Designing a minibinder against a FeoA-like domain

The site on this ferrous iron transporter FeoA-like domain-containing protein from Sphingomonadales poses a mixed chemical problem. It offers a strand for backbone pairing and exposed hydrophobic side chains, but these lie among arginines and lysines. A binder has to cover the nonpolar surface while accommodating the charges around it.

Target sequence: MTLDTFSPNIAAIIDGINWHNLKENEAHRLRSFGFEEGASIYVRHRGILFWRDPIVVQIGRMTIALRAKTARHIMLRPAENQDIGHG

Starting design, 92 residues: MKEVVERGEKVKKLLESLGMKFYNVPPSDEDGQIGAPFDASKENLPKYKEAAKELKELIELVKDKPDEKALRAFLLMLYALAFAAVEDAEAQ

Co-folded model of the target and the binder:
């Protein structure tokens, strides 16, 4: 399921990223924010003011807003207890 | 529409002065727009709310104009982060 269609406020794991579909500076920026397979993430808002764009996510301690055109290249799956970290 | 662009850019500068970061977020048509986090502070809550209010007004001015997709995306990006900042500041 892509990030732009994922339900808000559900803990998720990045299952894959279609890096080939992203501009190089865009990909660089996402990597710098910790976007990678296996990272914990969740959607705070899927769109705003009745628009589907942008998508607001929480990754680590950062709040990131992305265009839907970018978000559709990021695959998410629901997190399981083992995905939240071992503790 | 020049007035909307100028008002939107004024709000963007305000938000940047409060610590927000915007990557490839011009009022023109751009791919890969990313808004990045900042530490929202309770002391700045009125400024986040003022920014969100202005941006919502600007979005209303362009929402029904099909030729303004880039300007709308610009304003929505700013609004989404301003709104998130309000949420974070109120949670403190």
């Amino acid at each position: 399921m892509t990030l732009d269609t994922f339900s808000p406020n559900i803990a998720a794991i990045i299952d894959g990223i279609n890096w080939h579909n992203l501009k190089e500076n865009e990909a660089h920026r996402l990597r710098s924010f910790g976007f990678e397979e296996g990272a914990s993430i969740y959607v705070r808002h899927r769109g705003i003011l009745f628009w589907r764009d942008p998508i607001v996510v929480q990754i680590g301690r950062m709040t990131i807003a992305l265009r839907a055109k970018t978000a559709r290249h990021i695959m998410l799956r629901p997190a399981e207890n083992q995905d939240i970290g071992h503790g | 529409m020049k007035e909307v662009v100028e008002r939107g850019e004024k709000v963007k500068k305000l938000l940047e002065s409060l610590g927000m970061k915007f990557y490839n977020v011009p009022p023109s048509d751009e791919d890969g727009q990313i808004g990045a986090p900042f530490d929202a502070s309770k002391e700045n809550l009125p400024k986040y709310k003022e920014a969100a209010k202005e941006l919502k007004e600007l979005i209303e001015l362009v929402k029904d104009k099909p030729d303004e997709k880039a300007l709308r995306a610009f304003l929505l990006m700013l609004y989404a982060l301003a709104f998130a900042a309000v949420e974070d500041a109120e949670a403190q």

Every structure and outcome here is a computational prediction, and nothing has been measured.

The starting binder pairs its second strand with the target through a backbone hydrogen bond from G35 to target A65. Its third helix runs across target W51, I48 and P54, and its E87 and D88 form salt bridges with target R44. Each variant is compared with the parent, the best design up to that point. All changes are in the binder.

With R72W, in the third helix, predicted affinity is lower. Both the arginine and the tryptophan lie against target W51, but the positive charge is gone, and with it any cation–aromatic attraction, which may explain the cost. Binder I34 also slips away from target R29 and L30.

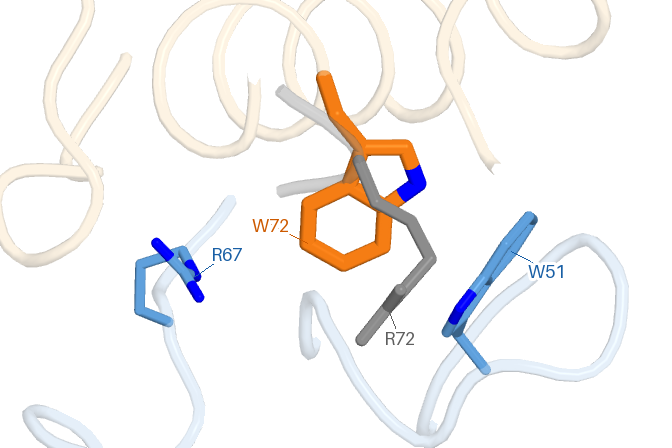
R72W with target W51 and R67; close-ups show the old side chain in gray, the new one in orange and target residues in blue. The close-ups each come from a single predicted structure, whose polar contacts are dashed; the text counts only contacts that most of the models share.

F83Y, further along that helix, comes out behind in the prediction. Phenylalanine touches target H45 and I48, whereas tyrosine keeps only H45. The added hydroxyl probably suits this partly nonpolar spot poorly and shifts the ring off the isoleucine.

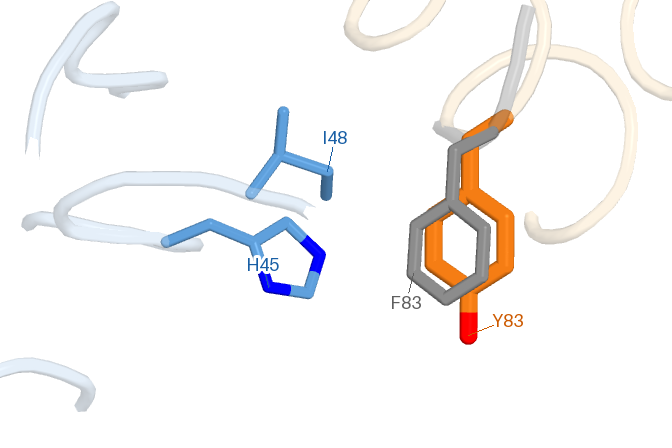
F83Y with target H45 and I48.

The variant combining Q33R and R72N is expected to be a much weaker binder. The loop glutamine rests against target R67, while its replacement only grazes that area, perhaps because like charges repel. The short asparagine nearly loses target W51, and new contacts to that ring from binder I59 and K63 do not compensate. Either change could be responsible.

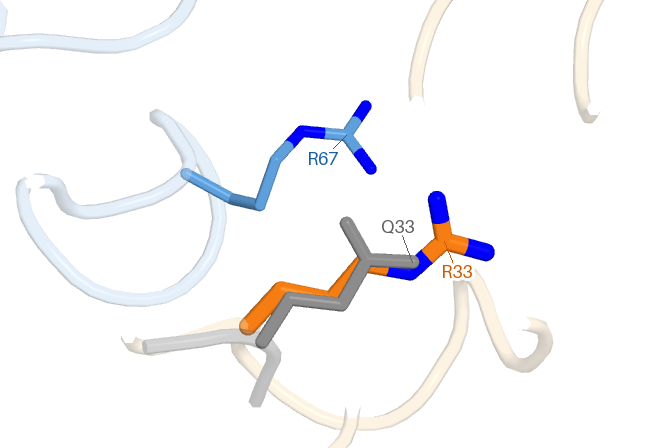
Q33R with target R67.

Together, K56E and M77T are predicted to diminish binding. In the second helix, K56 leans on target L49, and glutamate finds no lasting partner. In the third, methionine reaches across target P54, A65, L66 and R67, while the shorter, more polar threonine just brushes P54 and A65. Both changes give up nonpolar contact, a plausible cause of the decline.

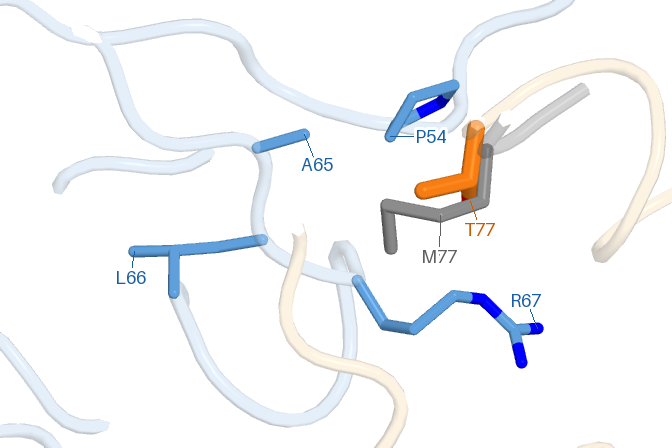
M77T with target P54, A65, L66 and R67.

For P26S with P37Y, predicted affinity is higher. Binder position 26 lies in a loop and makes no persistent target contact as either residue. In the second strand, P37 sits against target M62, T63 and I64, while tyrosine meets R61 instead. Nearby, binder Y23 trades target R29 for M62, and binder N24 gains target R29 and F33. Replacing proline frees a backbone NH and may improve strand pairing, though the effects of the two changes cannot be separated. Both are carried forward in the new parent.

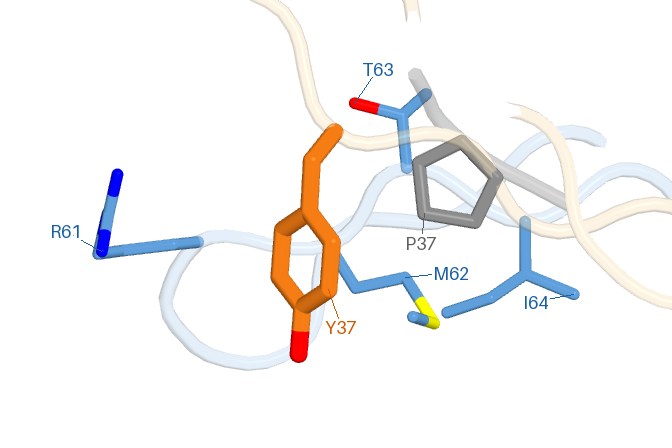
P37Y with target R61, M62, T63 and I64.

L76R and E87D, both in the third helix, leave predicted affinity essentially unchanged. Arginine keeps the leucine's contact with target W51 and adds I48, although binder R72 loses W51. The shorter aspartate gives up the glutamate's salt bridge to target R44 and hydrogen bond to H45. Either those bonds contribute little or a gain at position 76 masks their loss.

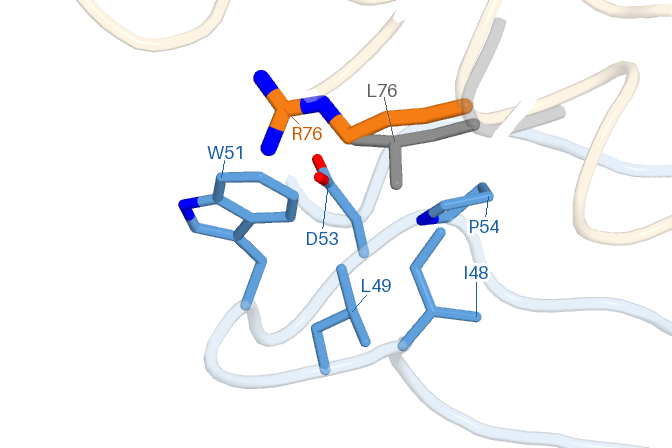
L76R with target I48, L49, W51, D53 and P54.

Y23W, in the first strand, comes out level with the parent in the prediction. Tryptophan touches target F33 and M62 just as tyrosine does. This hydrophobic patch appears to accept either ring, with no reward for the larger one.

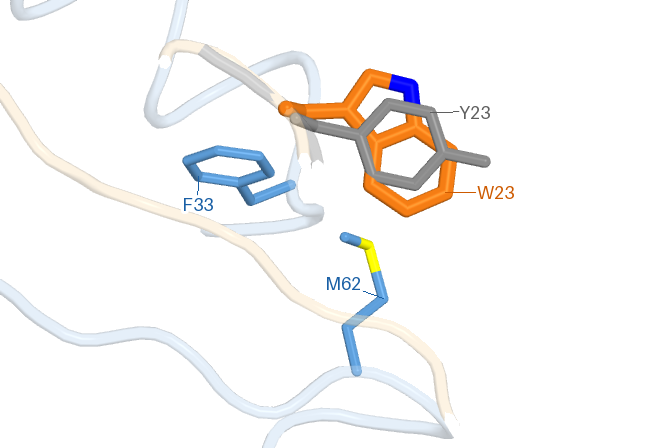
Y23W with target F33 and M62.

The pair K63V and Y79V makes no appreciable difference to predicted binding. At loop position 63, valine retains the lysine's contact with target W51. In the third helix, Y79 covers target I48 and L49, and valine keeps only I48. That suggests the large ring is dispensable, at least in this combination.

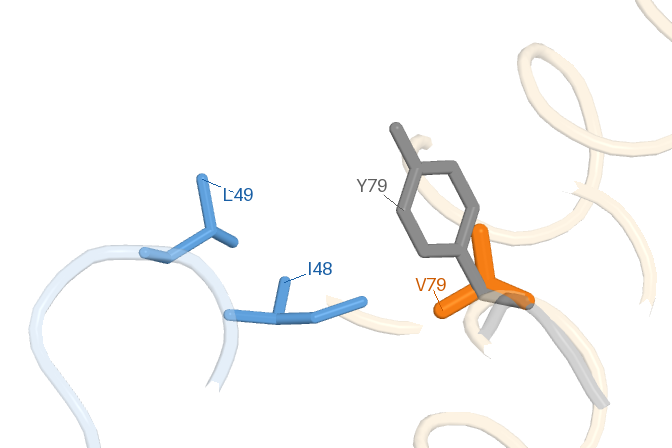
Y79V with target I48 and L49.

G32A is expected neither to enhance nor to reduce affinity. This loop glycine only skims target R29 and R67, and the added methyl group brings similarly faint contact with A65 and L66. Binder Q33 gains a hydrogen bond to the backbone of target E26, but small contacts are lost elsewhere. The parent keeps its glycine.

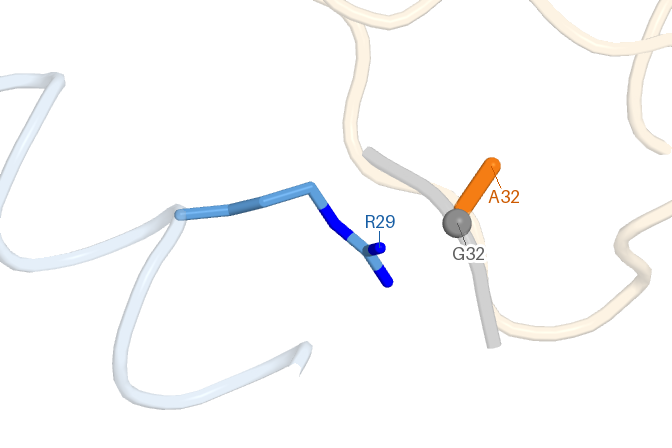
G32A with target R29.

K63I with F83W falls far behind in the prediction. In the parent, K63 touches target W51 and F83 touches H45 and I48, but the variant cannot be placed reliably on the target, so its contacts are unknown. Crowding by tryptophan is a reasonable suspicion, since tyrosine at 83 is also unfavorable and valine at 63 is tolerated in an earlier pair. The isoleucine cannot be ruled out.

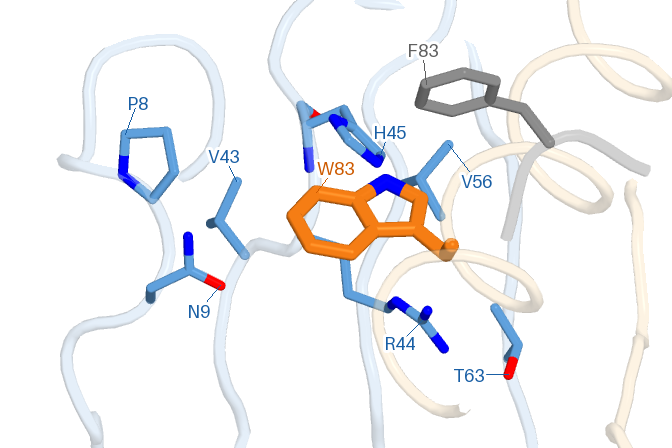
F83W, with the variant laid onto the parent's pose, near target R44, H45, V56 and T63.

Combining Y37W and E87N is expected to reduce affinity. Tryptophan keeps the tyrosine's contact with target R61, while neutral asparagine loses the glutamate's bonds to target R44 and H45. Aspartate also loses those bonds, yet its variant holds level, so negative charge near R44 may matter more than the exact pairing. The larger ring at 37 could equally be responsible.

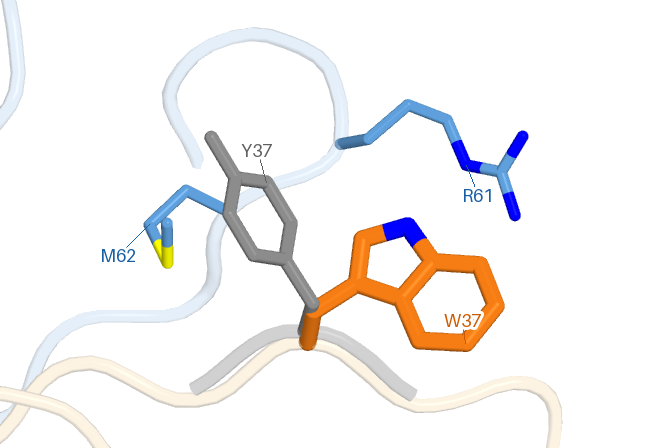
Y37W with target R61 and M62.

R72Q with L76W gives what is expected to be a weaker binder. Both original side chains rest on target W51, and neither replacement does. Glutamine instead forms a hydrogen bond with target R52, and tryptophan spreads over I48, L49, R52 and P54, while binder A80 loses P54. The broader contact apparently fails to make up for leaving W51.

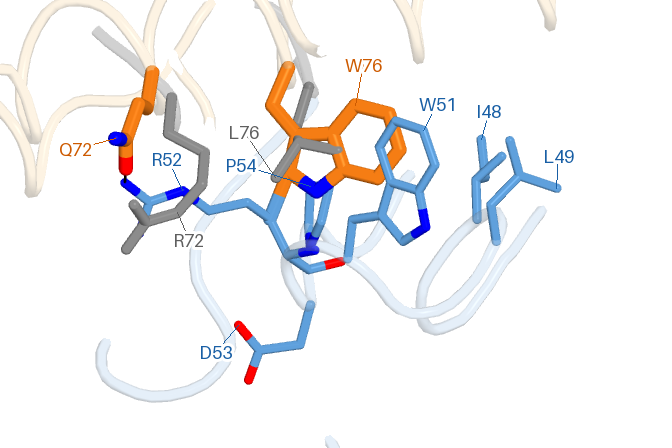
L76W and R72Q with target I48, L49, W51, R52, D53 and P54.

A36V, in the second strand, is predicted to boost binding. Alanine contributes a backbone hydrogen bond to target T63, whereas valine sets its side chain against target F33, M62 and I64. A branched hydrophobic residue suits both a strand and this nonpolar patch, so better filling is the likely explanation. Binder Y23 and I34 also regain target R29, while binder N24 loses its contacts. This variant becomes the parent.

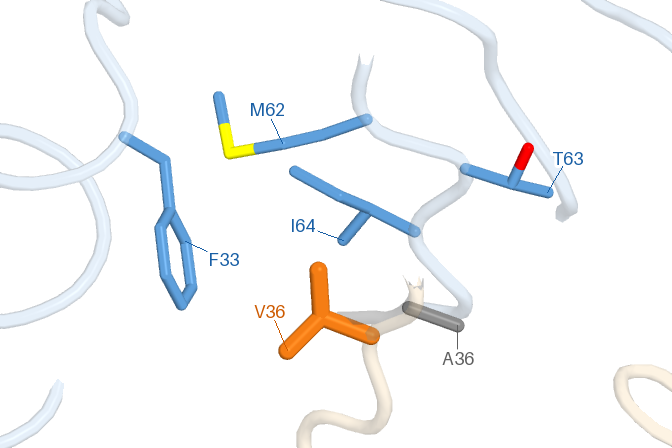
A36V with target F33, M62, T63 and I64.

Predicted affinity holds steady with I34T, in the same strand. Isoleucine touches target R29, L30 and L66. Threonine keeps only R29 but forms a hydrogen bond with it, as does the backbone of binder G32. The polar gains seem to offset the hydrophobic losses, and the parent keeps isoleucine.

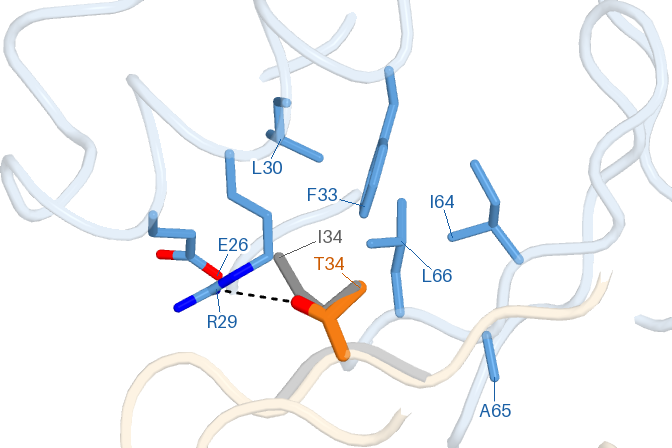
I34T with target E26, R29, L30, F33, I64, A65 and L66.

With R72E, predicted affinity is far lower. Glutamate still touches target W51, but a carboxylate is a poor partner for an electron-rich ring. Contacts also shift around target R29, where a new salt bridge from binder D29 does not rescue the variant. Every variant lacking R72 comes out behind, consistent with a preference for a cation here despite the target's many basic residues.

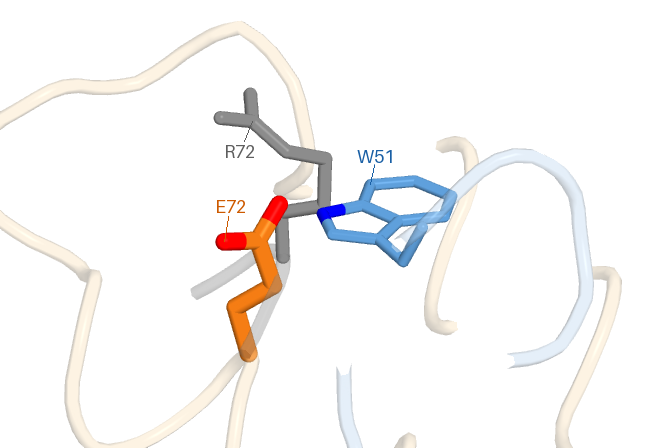
R72E with target W51.

A84V and V86I, in the third helix, produce no clear shift in predicted binding. Position 84 exchanges a backbone hydrogen bond to target R44 for side-chain contact with V56, seemingly an even trade. Position 86 stays clear of the target as either residue. Neither change is kept.

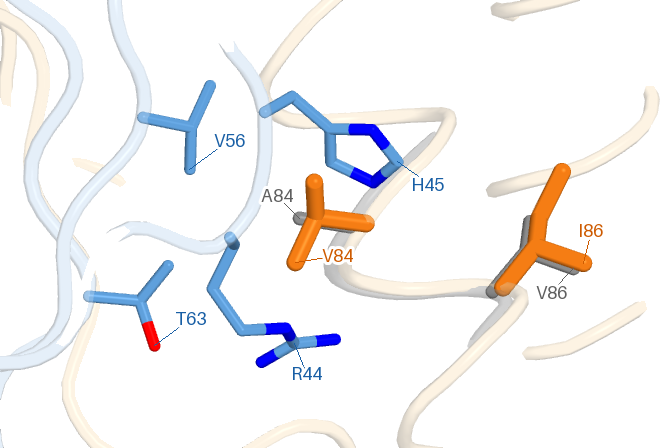
A84V and V86I with target R44, H45, V56 and T63.

The best design overall carries P26S, A36V and P37Y. It comes out far ahead of the starting design in the prediction, and its interface is modelled with confidence.

Final design: MKEVVERGEKVKKLLESLGMKFYNVSPSDEDGQIGVYFDASKENLPKYKEAAKELKELIELVKDKPDEKALRAFLLMLYALAFAAVEDAEAQ

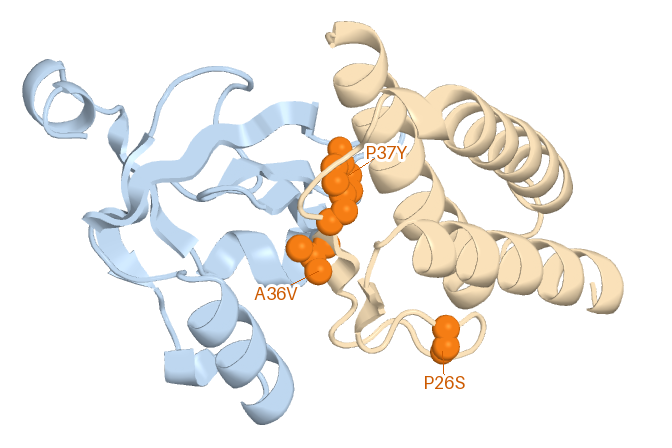
The final complex, with the target in pale blue, the binder in pale orange and side chains that differ from the start as orange spheres.

The predictions favor a binder that pairs with the target's strand and fills the hydrophobic patch beside it. In the final model, binder G35 and Y37 form backbone hydrogen bonds with target A65 and T63. Between them, valine at 36 covers target F33, M62 and I64 and is the only change shown to help on its own. Tyrosine at 37 and serine at 26 are favored as a pair over the prolines. Binder position 23 accepts tyrosine or tryptophan, and 34 accepts isoleucine or threonine.

Along the third helix, the predictions favor arginine at 72 against target W51 and phenylalanine at 83 against H45 and I48. Evidence from paired changes gives weaker support for keeping a long nonpolar side chain at 77, lysine at 56 and an acid at 87 near target R44. The changes to avoid are replacing R72, above all with an acid, and enlarging the ring at 83; placing another positive charge beside target R67 is also suspect. Added bulk earns no predicted benefit by itself and seems useful where a nonpolar gap remains to be filled.